The target is the S4 domain-containing protein YaaA.

Target sequence: MEYKLFDEYITLQALLKELSIIHSGGAIKSFLANNVVLFNGEEEKRRGKKLRYGDVITIPSEELEITIVVPTQSEIEKYKKEVAERLRVSAIVKKMNKDNKKKQKKLQTKESNKTKRKPVRFPGI

Starting minibinder sequence: PSEAEMRRILRLQVRYIRTREDIRYYRQMYRAMKRGDEREFYRVYREHRAALERRAARGEGPAPQ

A model of the two together, with the target as the first chain:
Amino acid sequence: MEYKLFDEYITLQALLKELSIIHSGGAIKSFLANNVVLFNGEEEKRRGKKLRYGDVITIPSEELEITIVVPTQSEIEKYKKEVAERLRVSAIVKKMNKDNKKKQKKLQTKESNKTKRKPVRFPGI
Amino acid sequence: PSEAEMRRILRLQVRYIRTREDIRYYRQMYRAMKRGDEREFYRVYREHRAALERRAARGEGPAPQ
């Protein structure tokens, strides 16, 4: 498979996490202890190994070969649009959460200034 | 191109990497490919395939395709 690298490098740990080969950074130690990983045909055990364009990662236990490739111009443009959209949506969500928290505080202040309702039994069916 | 074909072979060989010996074969093939040494690449490939066939005959792994 090919991995499109949009930065100067990706670490081995980050690559394995992004491809869902490991679920977290904590799993990398166990994975490298129990699985052979080859960097350009040589065994690699360093989770912080930097991978750049043209590098090949081979994981025999997964029957997997990963080539680090340069994205096309079209792929770079698509990636930039996706990042911008994620940032825009994230800012909207953060504003909404801040506004809801502010409304919740305002509602609690009004409720505490009024007489608290006593607990009541649910009306029966 | 010959490098593209050698790369294709290496990719297919990944499933047969089970032992330290298999890793050594893969590394030798990879190095030969990178220096453009097709003769050495195919020599090591044939040796590895022969070793895999002997293992399969002993019931010690998959037969190569």
């Amino acid at each position: 498979m090919e991995y499109k690298l949009f930065d100067e490098y990706i670490t081995l740990q980050a690559l394995l996490k992004e491809l869902s080969i490991i679920h977290s950074g904590g799993a990398i130690k166990s994975f490298l202890a129990n699985n052979v990983v080859l960097f350009n045909g040589e065994e690699e055990k360093r989770r912080g190994k930097k991978l750049r364009y043209g590098d090949v990662i081979t994981i025999p236990s997964e029957e997997l070969e990963i080539t680090i490739v340069v994205p096309t111009q079209s792929e770079i443009e698509k990636y930039k649009k996706e990042v911008a959209e994620r940032l825009r949506v994230s800012a909207i969500v953060k504003k909404m959460n801040k506004d809801n928290k502010k409304k919740q505080k305002k509602l609690q202040t009004k409720e505490s200034n009024k007489t608290k309702r006593k607990p009541v039994r649910f009306p029966g069916i | 191109p010959s490098e593209a074909e050698m790369r294709r072979i290496l990719r297919l060989q990944v499933r047969y990497i089970r032992t330290r010996e298999d890793i050594r074969y893969y590394r030798q093939m990879y190095r030969a490919m990178k220096r453009g040494d097709e003769r050495e690449f195919y020599r090591v490939y044939r040796e590895h395939r022969a070793a895999l066939e002997r293992r399969a005959a002993r019931g010690e792994g998959p037969a190569p395709q």

All structures and effects described here are computed, and none comes from experiment.

The first design carries Y30L, replacing a tyrosine in the binder's second helix that rests against target N40 and G41. In silico, the mutation should sharply lower affinity, so the starting sequence remains the incumbent, the best design so far. No reliable bound arrangement emerges. A flat ring probably covers this glycine-containing target loop better than a branched leucine can.

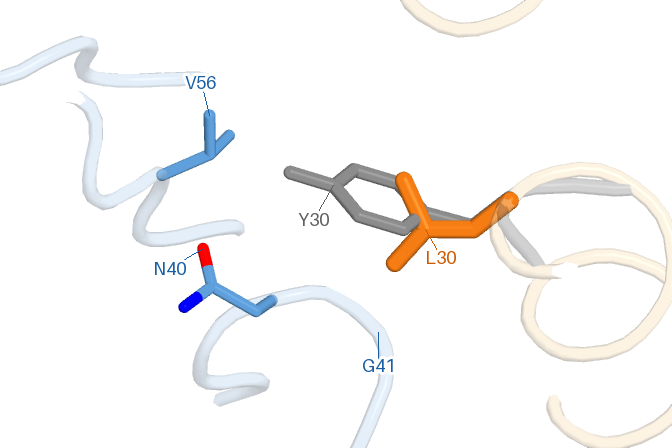
Y30L laid onto the incumbent's pose, with the old side chain in gray, the new one in orange and target N40, G41 and V56 in blue. Throughout, dashed lines are the polar contacts of just the one model drawn; the text follows the consensus of the predictions, so the two can differ.

Q13M+V14A alters the first helix, where Q13 has no persistent target contact and V14 sits against target T58 and E63. The predicted consequence for complex formation is a large loss, and the pair is dropped. The binder cannot be placed with confidence. Alanine may be too small to fill the space valine occupies, although a contribution from Q13M cannot be excluded.

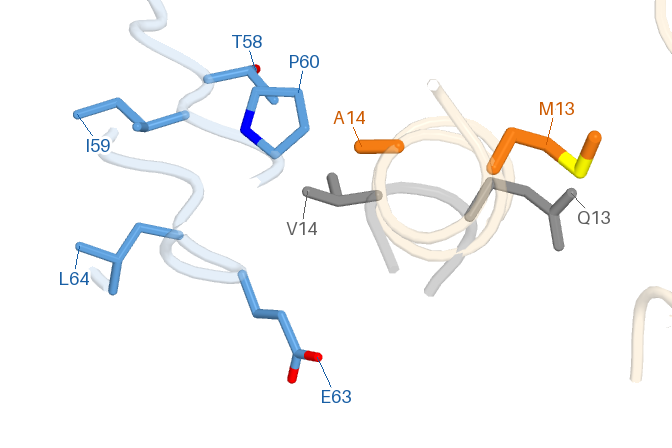
Q13M+V14A with target T58, I59, P60, E63 and L64.

R7M+R31A replaces two binder arginines: R7 grazes target V56 and T67, and R31 forms a salt bridge with target E42. Per the model, the pair probably lowers affinity substantially, and the incumbent stands. The new contacts are uncertain. Removing positive charge opposite an acidic surface is a plausible cause, but this design does not separate the two mutations.

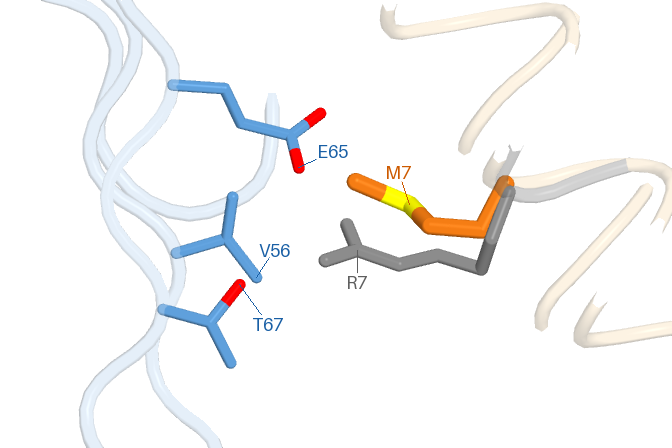
R7M superimposed on the incumbent's pose, beside target V56, E65 and T67.

R11K+R31K exchanges arginine for lysine at binder R11, which lies against target E65, and at R31, the partner of target E42. In silico, the exchange should lower affinity, and it is not kept. K11 still meets E65 and K31 still bridges to E42. Binder Y26 even gains a hydrogen bond to target E65, and binder R27 a contact with target G41, so the contacts do not explain the decline.

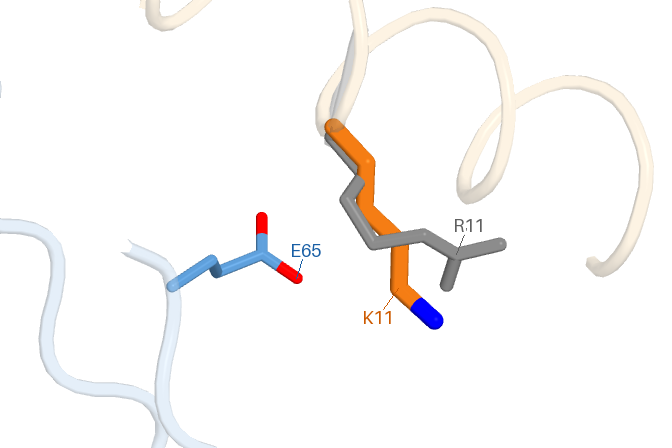
R11K next to target E65.

R11H+V14Y puts rings at two first-helix positions, where R11 contacts target E65 and V14 contacts target T58 and E63. For complex formation, the computed result is a large loss, leaving the incumbent in place. No dependable binding mode is found. Tyrosine may crowd the site that valine fits, while the shorter, mostly neutral histidine may be a poor partner for glutamate.

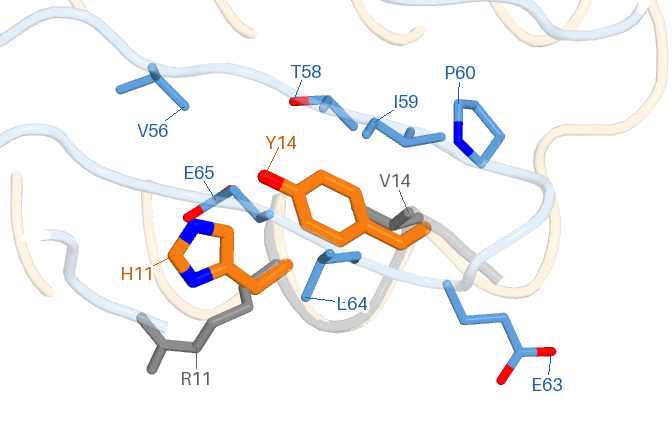
R11H+V14Y overlaid on the incumbent's pose, with target residues including T58, E63 and E65.

R7V changes only the first-helix arginine that brushes target V56 and T67. Per the model, it probably lowers affinity by a wide margin, and R7 is retained. The variant has no well-defined position on the target. Such light contacts hardly account for the effect; arginine may offer attraction to nearby target E65, and a β-branched valine may also unsettle the helix.

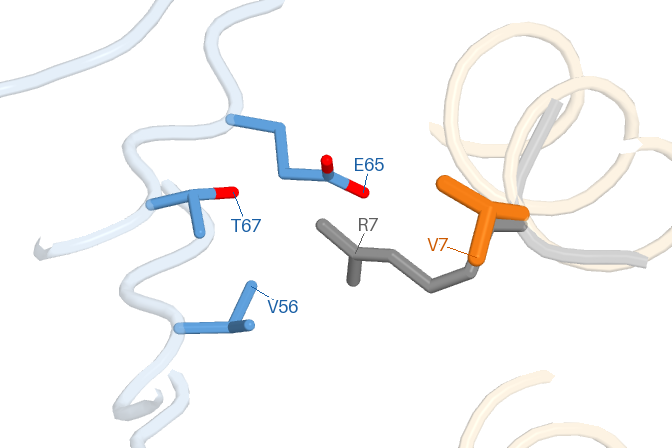
R7V laid onto the incumbent's pose, with target V56, E65 and T67.

R31M substitutes a long, neutral side chain for the second-helix arginine that pairs with target E42. In silico, this should lower affinity, and the incumbent is unchanged. The bound geometry becomes uncertain. Because methionine keeps much of arginine's length but cannot form a salt bridge, this single mutation suggests that the charged tip matters.

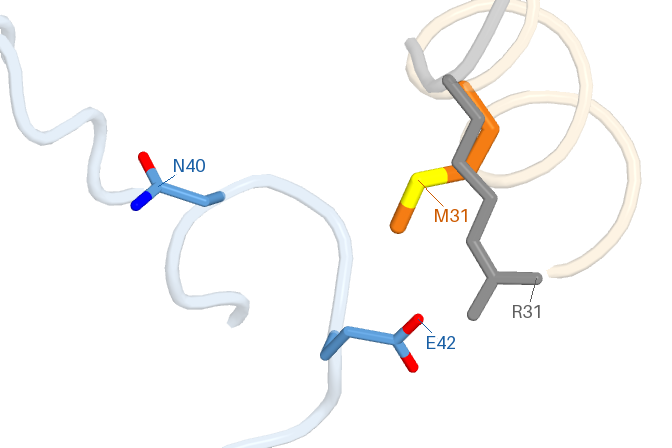
R31M with target N40 and E42.

T19N+R31N places asparagine at T19, a binder loop residue with no lasting target contact, and at R31, which bridges to target E42. The expected effect on complex formation is a large loss, so neither mutation is adopted. No credible complex is obtained. Losing the charge at position 31 probably contributes, and the steeper fall than with R31M could reflect either the shorter side chain or T19N.

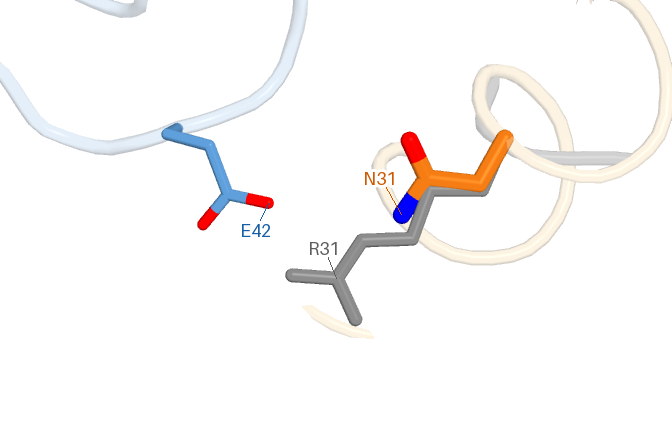
R31N superimposed on the incumbent's pose, opposite target E42.

I17W enlarges a residue in the loop between the binder's first two helices, where isoleucine leans on target P60. Per the model, the mutation probably lowers affinity greatly, and I17 stays. The binder's placement is unresolved. Although aromatic rings often stack well on proline, tryptophan may be too bulky for this spot or may distort the loop.

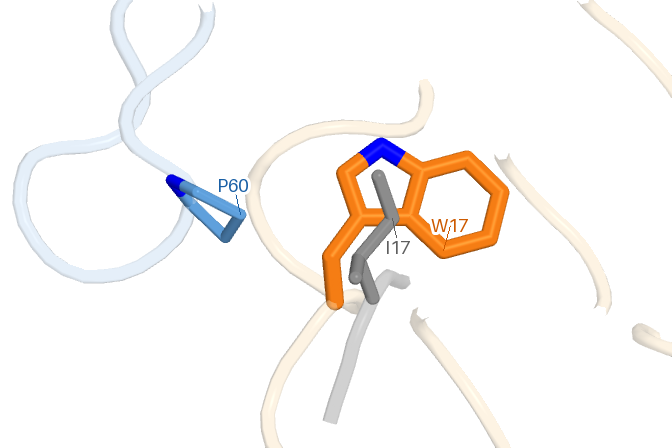
I17W beside target P60.

R15H+R20K alters binder R15, which lies along target E63, and binder R20, which forms a salt bridge with target E43. In silico, the pair should lower affinity steeply, and it is set aside. The new contacts cannot be assigned reliably. Histidine gives up reach and most of the charge, and lysine lacks arginine's broad hydrogen-bonding head, so either could weaken the match to these glutamates.

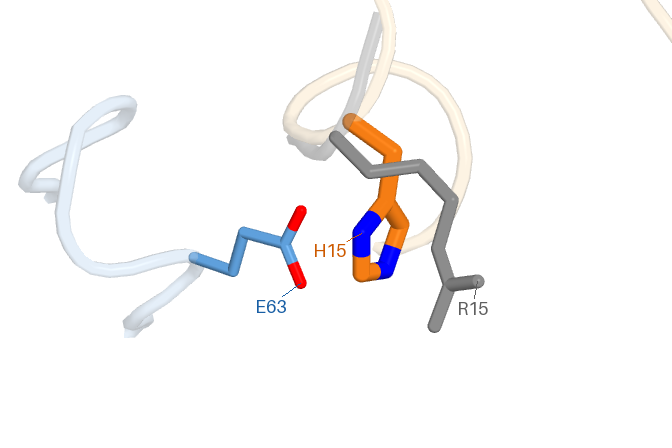
R15H beside target E63.

E3R+L12A changes two residues of the binder's first helix, neither in sustained contact with the target. The predicted consequence for complex formation is a gain, and this design becomes the incumbent, with both mutations carried forward. Neither R3 nor A12 engages the target steadily, so direct contacts offer no explanation. A more positive binder may suit the acidic site, or alanine may stabilize the helix, but neither mutation can be credited alone.

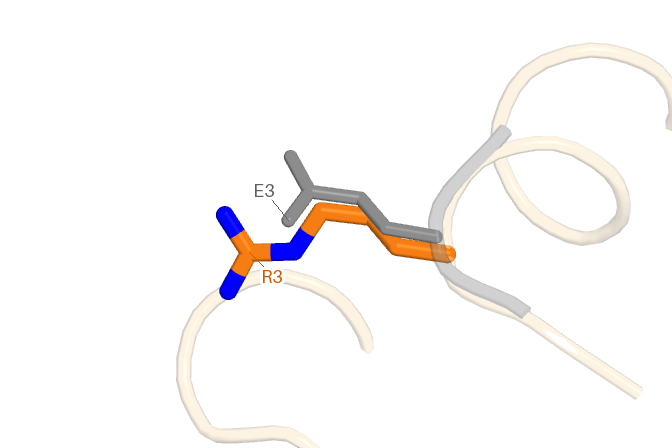
E3R, with no target residue near enough to be drawn.

Y30F removes the hydroxyl from the binder ring that, in the new incumbent, covers target N40, G41 and V56. Per the model, it probably boosts affinity, and it joins E3R+L12A in the incumbent. F30 keeps the same partners, while binder Y26 and R27 now also lie against target G41. Taken with Y30L, this suggests that the ring is the useful feature, and that without the hydroxyl the helix may settle more closely onto the target loop.

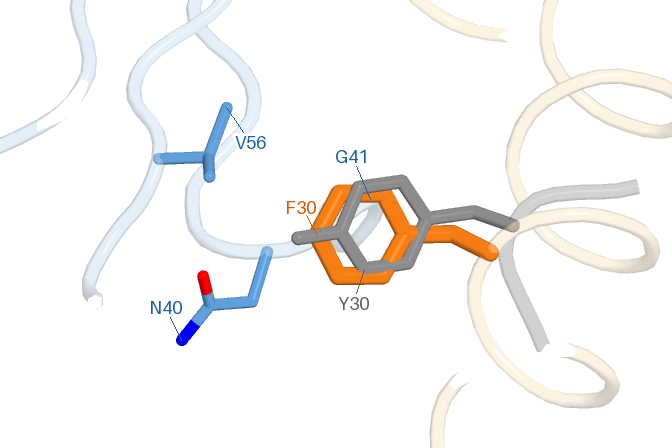
Y30F with target N40, G41 and V56.

Q13S+K34R changes binder Q13, which has no regular partner on the target, and binder K34, which only skims target N40. In silico, the pair should not appreciably alter affinity, and the incumbent is kept. R34 donates a hydrogen bond to the backbone of target G54, and binder Y26 gains one to target E65. These bonds may do little more than replace those the same groups make with water.

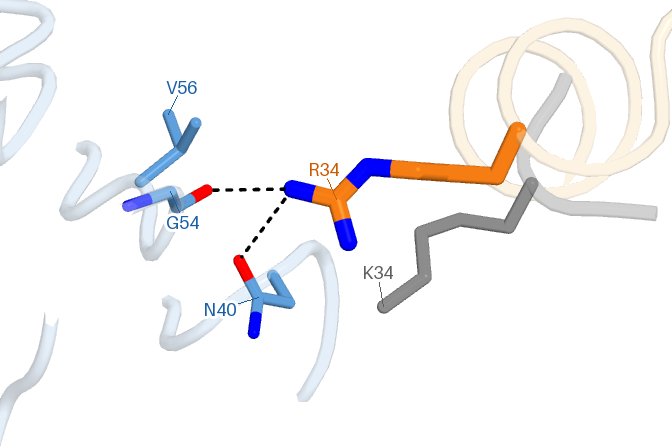
K34R with target N40, G54 and V56.

Y26L replaces a second-helix tyrosine that lies across target L38, G41 and T58 and hydrogen-bonds to T58. The computed outcome for complex formation is a large loss, so Y26 remains. No trustworthy bound structure results. Leucine offers neither the broad ring nor the hydroxyl, and the loss of either could be responsible.

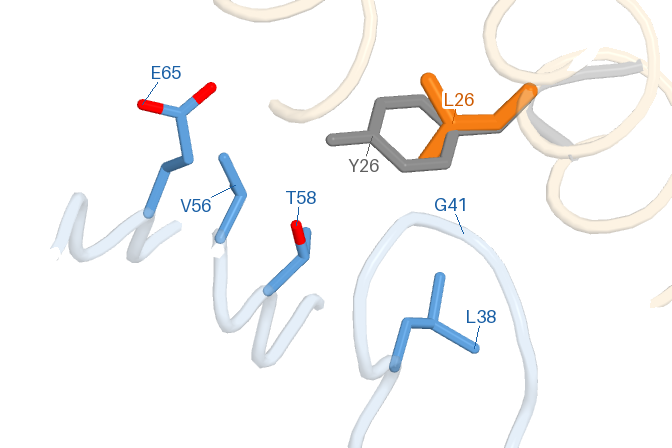
Y26L overlaid on the incumbent's pose, with target L38, G41, V56, T58 and E65.

R11I+R15S replaces two first-helix arginines. In the incumbent, R11 lies against target E65 and forms a salt bridge with it, while R15 just reaches target E63. Per the model, the pair probably lowers affinity severely, and it is not carried forward. I11 and S15 contact E65 and E63 respectively, but the salt bridge from position 11 disappears, as does one between binder R7 and target E65. Contact without charge appears insufficient on this acidic stretch.

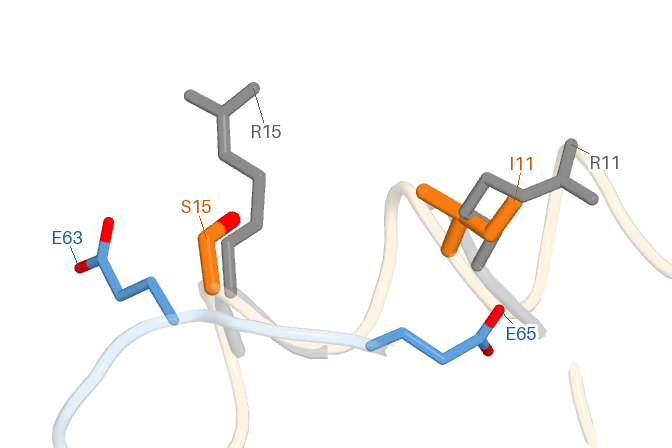
R11I+R15S with target E63 and E65.

I17Y+R18V alters neighbors in the binder loop, where I17 meets target P60 and R18 has no stable target contact. In silico, the pair should lower affinity drastically, and the incumbent holds. The binding mode is undetermined. As with I17W, a large ring may fit poorly by the proline, though R18V also removes a charge and could reshape the loop.

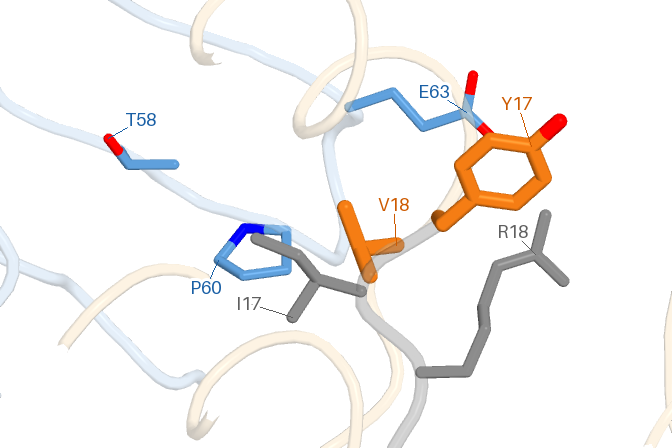
I17Y+R18V laid onto the incumbent's pose, with target T58, P60 and E63.

I17V+R20N shortens the binder isoleucine on target P60 and neutralizes the arginine paired with target E43. The modelled effect on complex formation is a large loss, and both mutations are discarded. The binder shifts: V17 grazes target M1, N20 lies against target Y3 and K4 with a hydrogen bond to the K4 backbone, and binder R11 leaves target E65. Loss of the salt bridge, poorer coverage of the proline, or both may dislodge the binder from its original position.

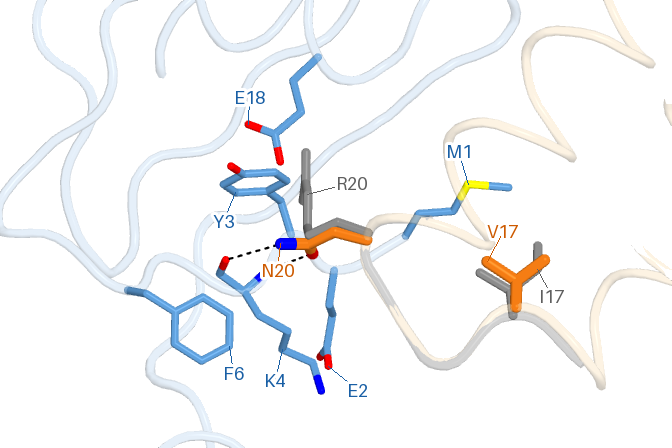
I17V+R20N with the incumbent binder laid onto the new pose, near target residues including M1, Y3 and K4.

I23Y+Y26N changes successive turns of the second helix. I23 rests on target V36, and Y26 covers target L38, G41 and T58 while hydrogen-bonding to T58. Per the model, the pair probably lowers affinity sharply, and the incumbent stays. No convincing complex is predicted. Removal of the ring at position 26 could suffice, as Y26L suggests, so the effect of extra bulk at position 23 remains open.

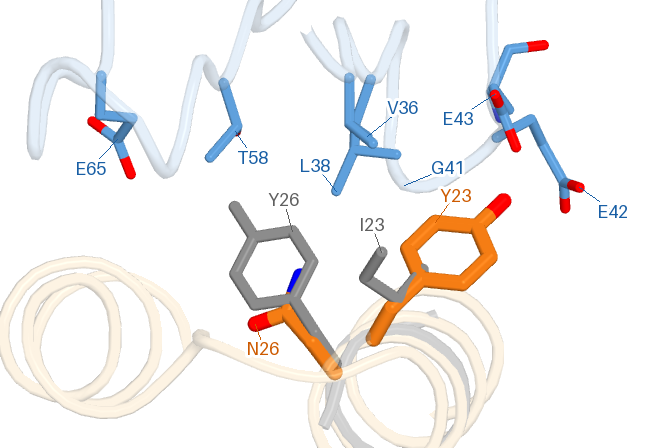
I23Y+Y26N superimposed on the incumbent's pose, with target residues including V36, L38, G41 and T58.

The best design overall is E3R+L12A+Y30F, which has a confidently modelled interface and is predicted to bind far better than the starting minibinder.

Final sequence: PSRAEMRRILRAQVRYIRTREDIRYYRQMFRAMKRGDEREFYRVYREHRAALERRAARGEGPAPQ

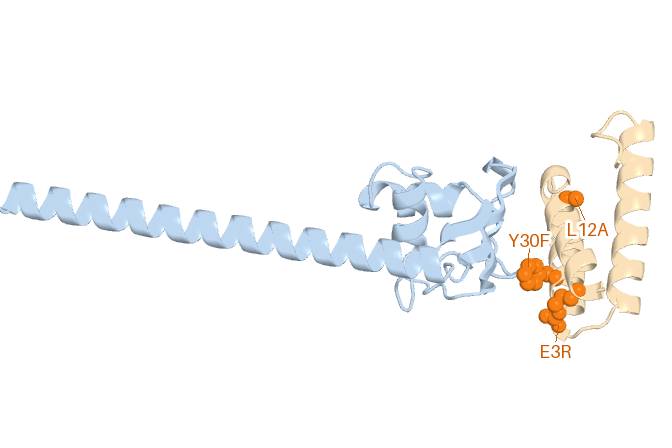
The whole final complex, with the target in pale blue, the binder in pale orange and the side chains of E3R+L12A+Y30F as orange spheres.

The predictions favor a binder that lays closely fitted aromatic and aliphatic side chains on the uncharged part of this site. Position 26 is best served by tyrosine, which covers target L38, G41 and T58 and hydrogen-bonds to T58. Position 30, over target N40, G41 and V56, prefers phenylalanine to tyrosine. Binder V14 on target T58 and E63, I17 on target P60, and I23 on target V36 supply compact branched side chains, although positions 14 and 23 are varied only alongside other mutations.

Around these residues, the predictions favor arginines facing the target's glutamates. Binder R7 and R11 form salt bridges with target E65, R20 with target E43, and R31 with target E42. R7 also contacts target V56 and hydrogen-bonds to target T67, while binder R27, which is never mutated, rests on target G41 and E42. Positions outside the interface can matter too, as E3R+L12A indicates.

The computed results argue against leucine at either aromatic position, a bulky ring at position 17, and neutral replacements for the interface arginines. Even lysine falls short in the combinations tried, and an added hydrogen bond does not by itself imply higher predicted affinity.